The target is a BolA family protein: MNLAAAIHQRLAALAPESIELLDESGQHVGHAGAASGGSHFSLVIVSAQFAGLGTLARHRKVYELLGPLMQHDIHALAIRALTPDEL

The starting nanobody, numbered sequentially along the chain: QVQLVESGGGMVQPGGSLRLSCAASGFRFRIYSMHWVRRAPGKGPEWVSTIRFYRGRTSYADSVEGRFTISRDNAKNTLYLQMNSLKPEDTALYYCAKNNYTPNGPTIEYWGQGTQVTVSS

Predicted complex (target, then binder):
Amino acid sequence: MNLAAAIHQRLAALAPESIELLDESGQHVGHAGAASGGSHFSLVIVSAQFAGLGTLARHRKVYELLGPLMQHDIHALAIRALTPDEL
Amino acid sequence: QVQLVESGGGMVQPGGSLRLSCAASGFRFRIYSMHWVRRAPGKGPEWVSTIRFYRGRTSYADSVEGRFTISRDNAKNTLYLQMNSLKPEDTALYYCAKNNYTPNGPTIEYWGQGTQVTVSS
């Protein structure tokens, strides 16, 4: 299972209505820690489960679901976490 | 229920232009990435273009880049495809499609009948 597929499976618990996950690794090659090149992603995720949460709490929820992927596989993750009504 | 209704197809000569429209209803259009997909006679579906919901980033198949422009009007729940410099190989039934998110990632869903584009001398 590739890294993008693993990310989608872990985020499924948020029951997202929409996701844009972009692999931006080619744009950031050469960052520190580049022995394996670590992956860079940009994530926009729309879920009603973010309702009532501030930005820090929304990002924490995403990090918790990604778990070990954030520790070992994802080098950088830019997050935009929104409810359906915030767009 | 989701509805996607394509229109704007027709017959044109090579080098001509057409503008396709897709009227959307039954879902929150503005939070979905949208696509144009075409099916030539006897062939499977071919992805043409995508416009993403966040900031409207666009992408195109190599065969149409520089000639086709995808756009959307979220106030009117409408997706567009401006097709310029049309070629006989652009002849196809054109569908608009929406993303559908599943636990295994996004899939592309077709809901309309498509609109026929025919490019011939």

All structures and changes in binding here are predictions, not measurements.

The first trial is R57->Y/P106->S. In the binder, R57 of CDR2 grazes target L22 and E24, and P106 of CDR3 rests on target H8. Here's what the pair does to this binder: it lowers predicted affinity. Y57 finds no stable contact, S106 only brushes target H8 and I19, and binder Y32 leaves target E17. Losing proline's rigidity may loosen the loop, but either mutation could be responsible. The starting design remains the running best.

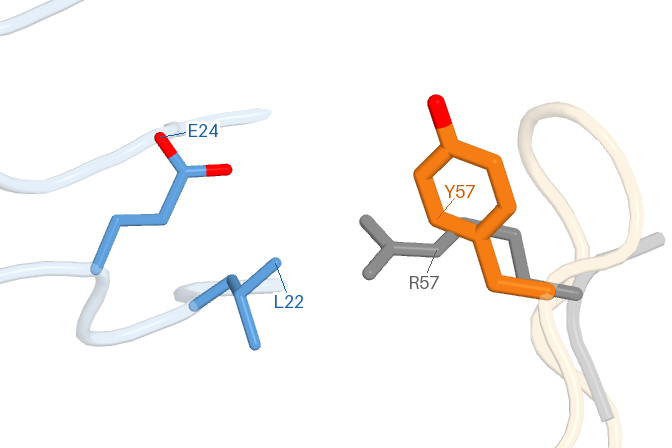
R57->Y near target L22 and E24, with the old side chain gray, the new one orange and target residues blue. Each close-up shows one of several predicted models, with close polar atoms joined by dashes; only those that persist from model to model count as bonds in the text.

Next is R28->Q/Y54->P. R28 in CDR1 forms a salt bridge with target E17 and lies against P84. Y54 in CDR2 contacts target V44, hydrogen-bonds to R80, and bonds to E20 through its backbone. The variant is predicted to bind far worse, with no reliable placement on the target. Proline removes both the aromatic ring and the backbone NH, a plausible cause alongside the lost charge.

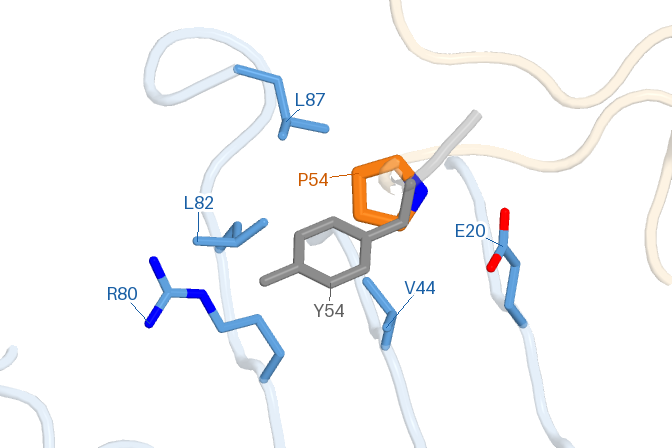
Y54->P laid onto the earlier pose, near target E20, V44 and R80.

S33->P/G105->R replaces a serine hydrogen-bonded to target E20 and a glycine that skims target H8. The pair is strongly unfavorable for modelled binding, and the complex becomes uncertain. Proline cannot supply serine's hydroxyl, and arginine may crowd CDR3.

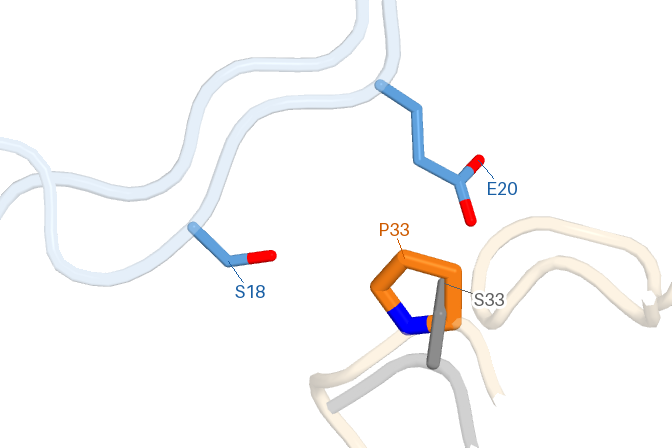
S33->P beside target S18 and E20.

Y101->Q/P103->A changes CDR3, where Y101 lies against target E17 and I19, and P103 against target A12. The result is a tighter predicted binder and becomes the running best. Q101 hydrogen-bonds to target H8 and the I19 backbone while contacting P16 and I19. A103 only brushes the target's helix. Glutamine's amide probably suits these polar partners, though the two mutations aren't separated.

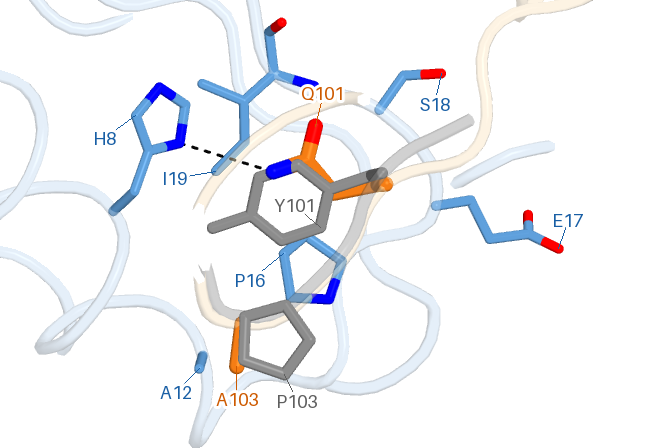
Y101->Q/P103->A among target H8, A12, P16, E17 and I19.

On that background comes R28->N/F53->K. R28 now pairs with target D85 and touches P84, while F53 covers target S18, I19, E20, V44, V46 and L87. The variant is expected to associate far less readily than the running best, and no dependable arrangement emerges. Burying lysine's charge against valines and leucine is likely costly, as may be losing the salt bridge.

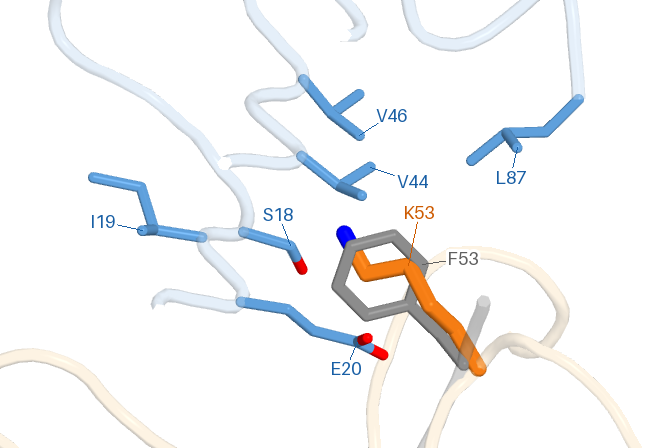
F53->K laid onto the earlier pose, near target E20, V44, V46 and L87.

A103->L enlarges a residue that lightly touches target H8, Q9 and A12. It sharply lowers predicted affinity, leaving no convincing complex. There is probably too little room beside this helix for a branched side chain.

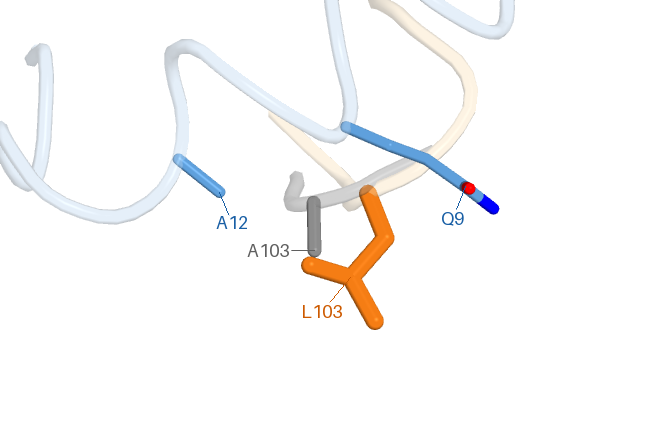
A103->L next to target Q9 and A12.

R28->N/R30->W removes two CDR1 arginines, the first paired with target D85 and the second hydrogen-bonded to the backbone of target L87. This variant binds far worse in the prediction and has no clear placement. The target's acidic C-terminal end may want positive charge nearby.

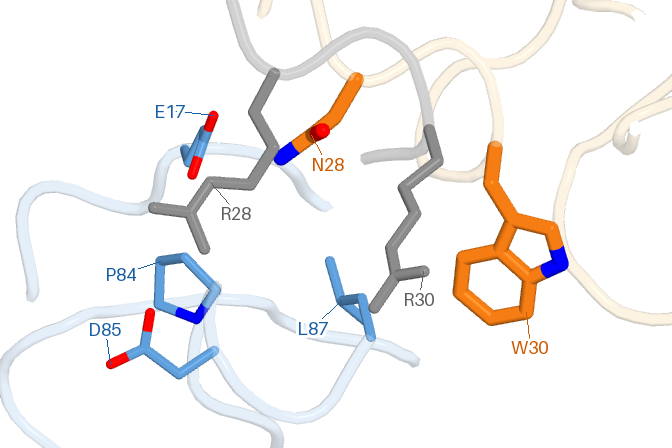
R28->N/R30->W near target E17, P84, D85 and L87.

R28->H/G105->T again changes the partner of target D85, along with the glycine beside target H8. The pair is highly unfavorable for computed binding, with no trustworthy contacts to read. Histidine is shorter than arginine and mostly neutral, and threonine restricts the backbone, so either could hurt.

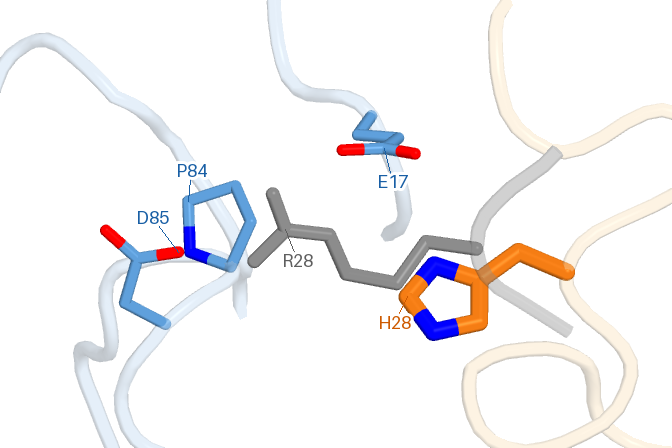
R28->H near target E17, P84 and D85.

In Y32->K/P106->A, the tyrosine rests on target E17 and the proline grazes target H8. The result is a looser predicted binder than the running best. K32 hydrogen-bonds to the target E17 backbone, A106 still grazes H8, and binder S33 gains a bond to target E20. However, binder Q101 loses both hydrogen bonds and its contact with target P16, which may outweigh those gains.

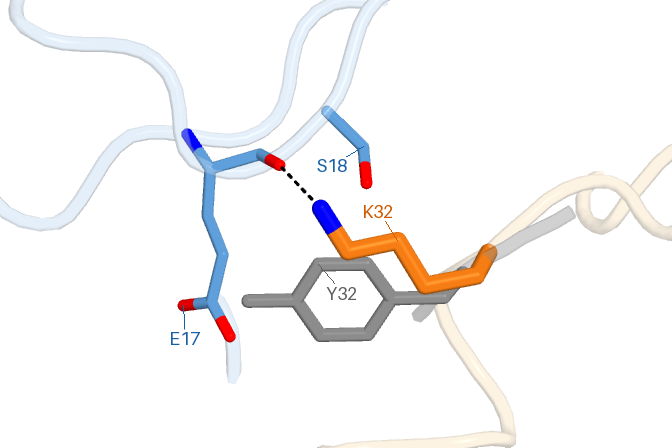
Y32->K beside target E17 and S18.

R28->K alone changes the residue contacting target P84 and D85. The variant is predicted to associate more readily and becomes the running best. K28 keeps the D85 salt bridge and adds a hydrogen bond to the P84 backbone, while binder P106 settles against target H8. Lysine seems to deliver the same charge with a better fit.

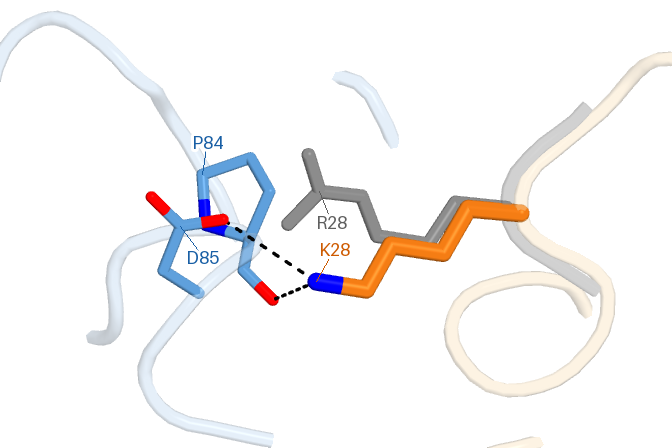
R28->K beside target P84 and D85.

F53->H/G105->E alters the ring over target V44, V46 and L87 and the glycine near target H8. It greatly reduces predicted affinity, and the binder's position is unresolved. A polar ring probably suits that greasy patch poorly, though glutamate may also disturb CDR3.

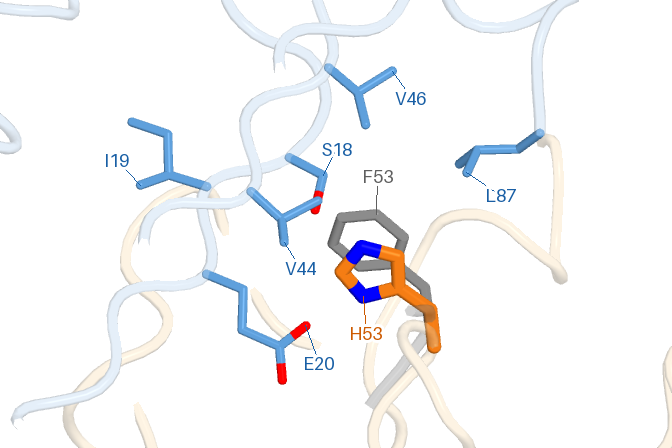
F53->H among target S18, E20, V44, V46 and L87.

Y54->L replaces a ring that lies against target V44, R80 and L82 and hydrogen-bonds to R80. The variant is modelled to bind far worse, without a credible bound structure. Hydrophobicity alone is apparently insufficient here, and a broad, flat ring may be needed.

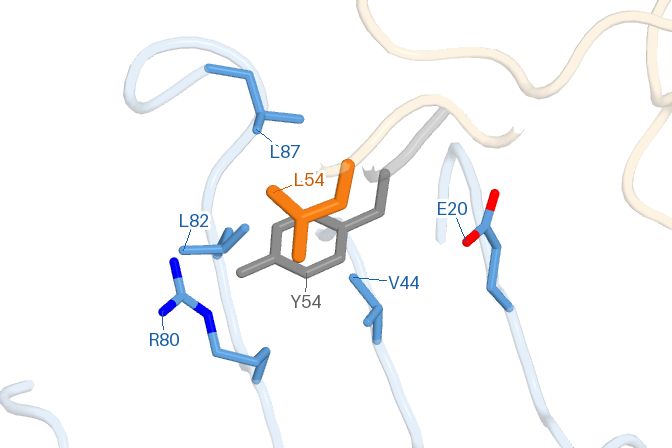
Y54->L near target E20, V44, R80 and L82.

Y32->F/F53->R takes the hydroxyl off the ring touching target E17 and puts arginine over target V44 and V46. This is very unfavorable for predicted binding, and no reliable complex results. Charge on the hydrophobic patch is the likelier culprit, although Y32->F isn't tested alone.

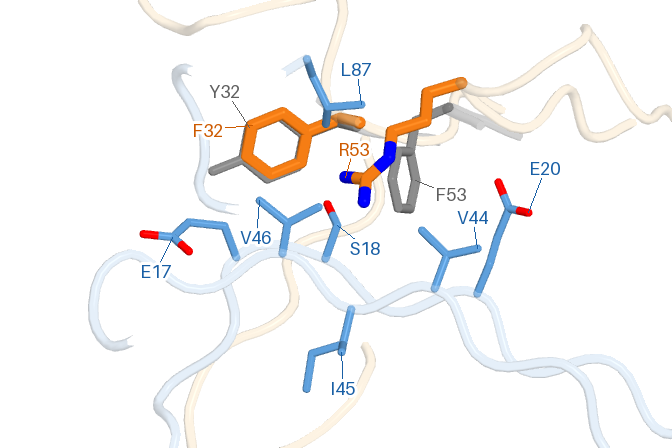
Y32->F/F53->R laid onto the earlier pose, near target E17, E20, V44 and V46.

G105->N changes only the glycine that skims target H8. The result is a far looser predicted binder than the running best, with no settled placement. Such a slight contact doesn't explain the loss. The loop may need glycine's small size or unusual backbone angles, which would also fit the arginine, threonine and glutamate variants.

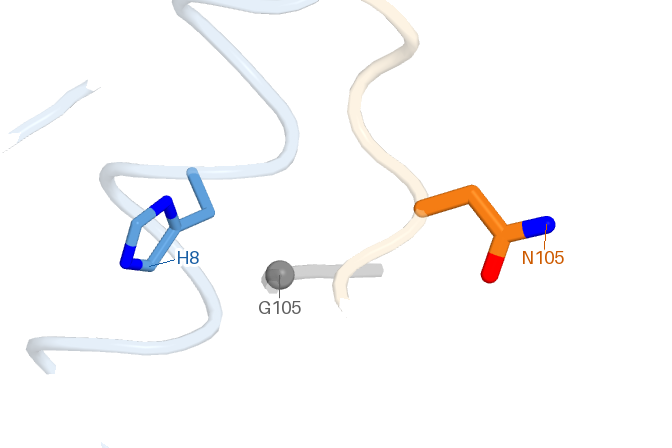
G105->N laid onto the earlier pose, beside target H8.

In R30->K/I31->L, R30 hydrogen-bonds to the target L87 backbone, and I31 nestles against target E17, P84 and L87. The variant is expected to associate much less readily. K30 hardly reaches L87, and L31 loses P84. Binder K28 loses its bonds to target P84 and D85, and binder Y54 its backbone bond to target E20, although binder R52 gains an E20 salt bridge. These conservative swaps appear to shift how CDR1 sits.

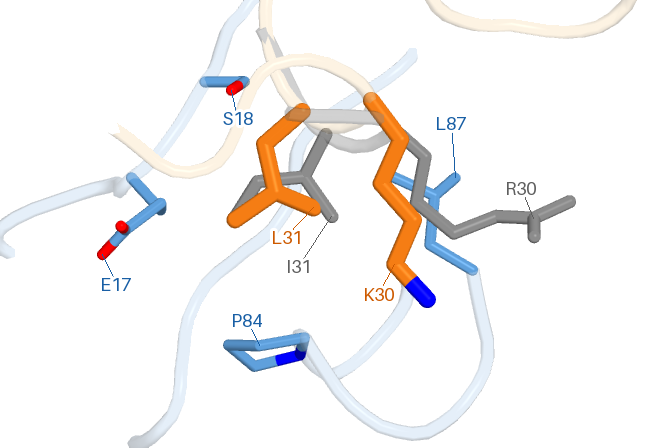
R30->K/I31->L near target E17, S18, P84 and L87.

R52->G/Y54->W removes a side chain resting on target E20 and enlarges the ring against target V44, R80 and L82. The pair raises predicted affinity, and both mutations join the running best. G52 makes little contact. W54 gives up the R80 hydrogen bond but keeps the packing and the backbone bond to E20, and also reaches target L87. The larger ring probably covers more hydrophobic surface, perhaps helped by room that glycine frees.

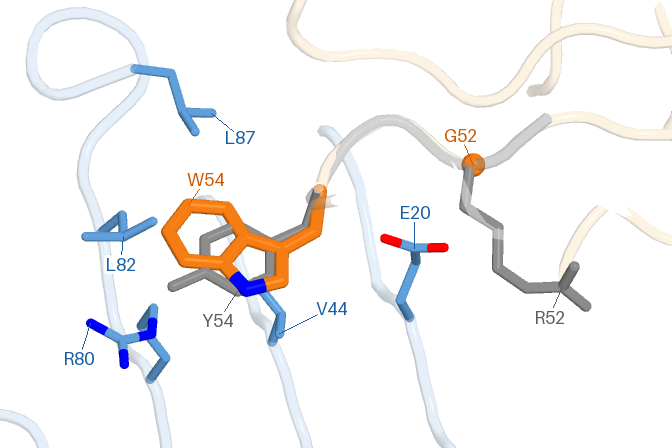
R52->G/Y54->W among target E20, V44, R80, L82 and L87.

Q101->W replaces the glutamine that hydrogen-bonds to target H8 and contacts P16 and I19. The variant is computed to bind far worse. W101 lies against target H8, S18 and I19, but the hydrogen bond and P16 contact are gone. Polar fit seems to matter more than bulk here.

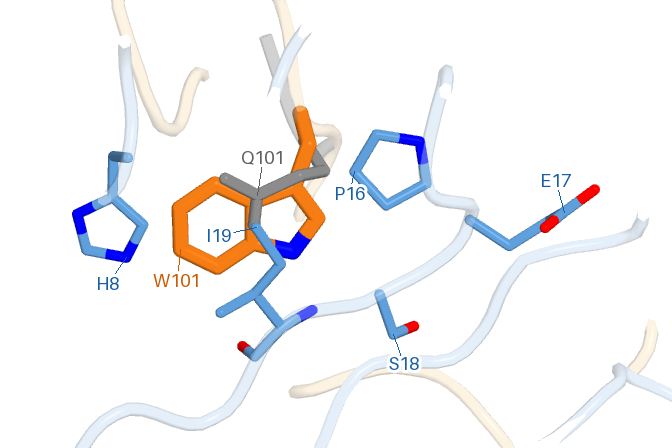
Q101->W near target H8, P16, S18 and I19.

W54->Y/Q101->I changes the ring that reaches target L87 and the amide bonded to target H8. The pair is unfavorable for predicted binding. Y54 regains its bond to target R80 but loses L87, while I101 touches target S18 and I19 without bonding to H8. Either loss could account for the result.

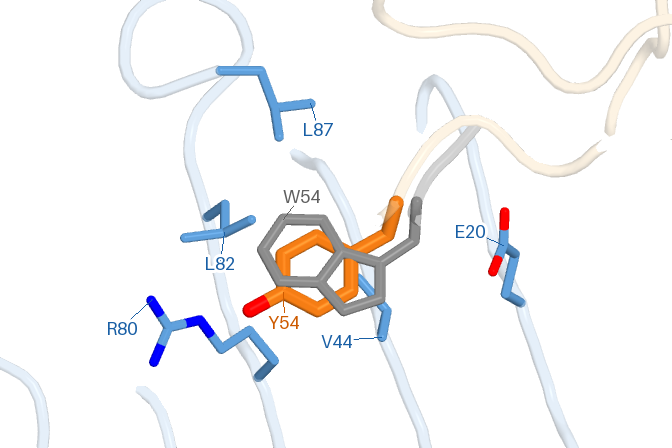
W54->Y near target V44, R80, L82 and L87.

G52->A/F53->M changes the glycine grazing target E20 and the ring spanning target S18 to E20, V44, V46 and L87. The result is a much looser predicted binder than the running best. A52 adds no contact, and M53 misses target I19 and L87. Despite new bonds to target E20, binder Y32 leaves target E17, and binder Q101 loses its H8 bond and P16 contact. Flexible methionine may anchor the interface less well than a ring, though alanine could contribute.

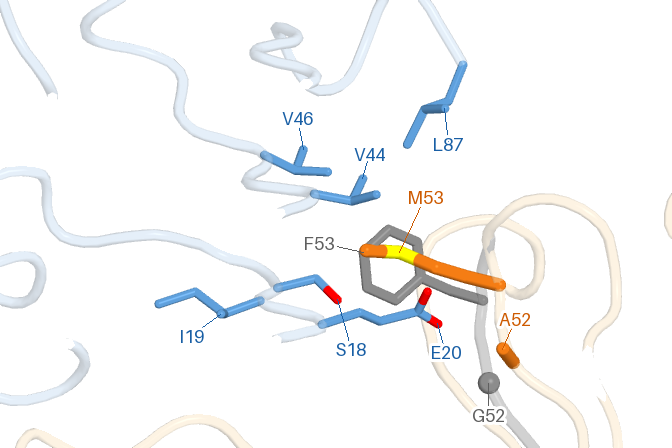
G52->A/F53->M among target I19, E20, V44, V46 and L87.

The best design overall carries R28->K/R52->G/Y54->W/Y101->Q/P103->A. It is predicted to bind far better than the start, with a confidently modelled interface.

Its sequence: QVQLVESGGGMVQPGGSLRLSCAASGFKFRIYSMHWVRRAPGKGPEWVSTIGFWRGRTSYADSVEGRFTISRDNAKNTLYLQMNSLKPEDTALYYCAKNNQTANGPTIEYWGQGTQVTVSS

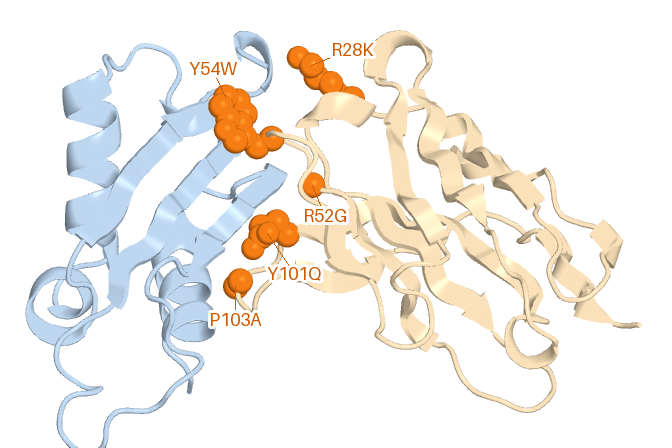
The whole final complex, with the target pale blue, the binder pale orange and side chains that differ from the start as orange spheres.

For this target, the predictions favor two aromatic residues in the binder's CDR2: phenylalanine at 53 over target V44, V46 and L87, and a large ring at 54 across target V44, R80 and L82, best seen as tryptophan together with G52. In CDR1, they favor a positive charge at 28, preferably lysine, facing target P84 and D85, with R30 and I31 kept against target L87 and Y32 against target E17. In CDR3, they favor glutamine at 101 to hydrogen-bond with target H8, a small residue at 103 and glycine at 105.

The clearest things to avoid, each tested alone, are leucine at 54 or 103, tryptophan at 101 and asparagine at 105. Replacing F53 or removing the charge at 28 also goes with large predicted losses, though that evidence comes only from paired mutations.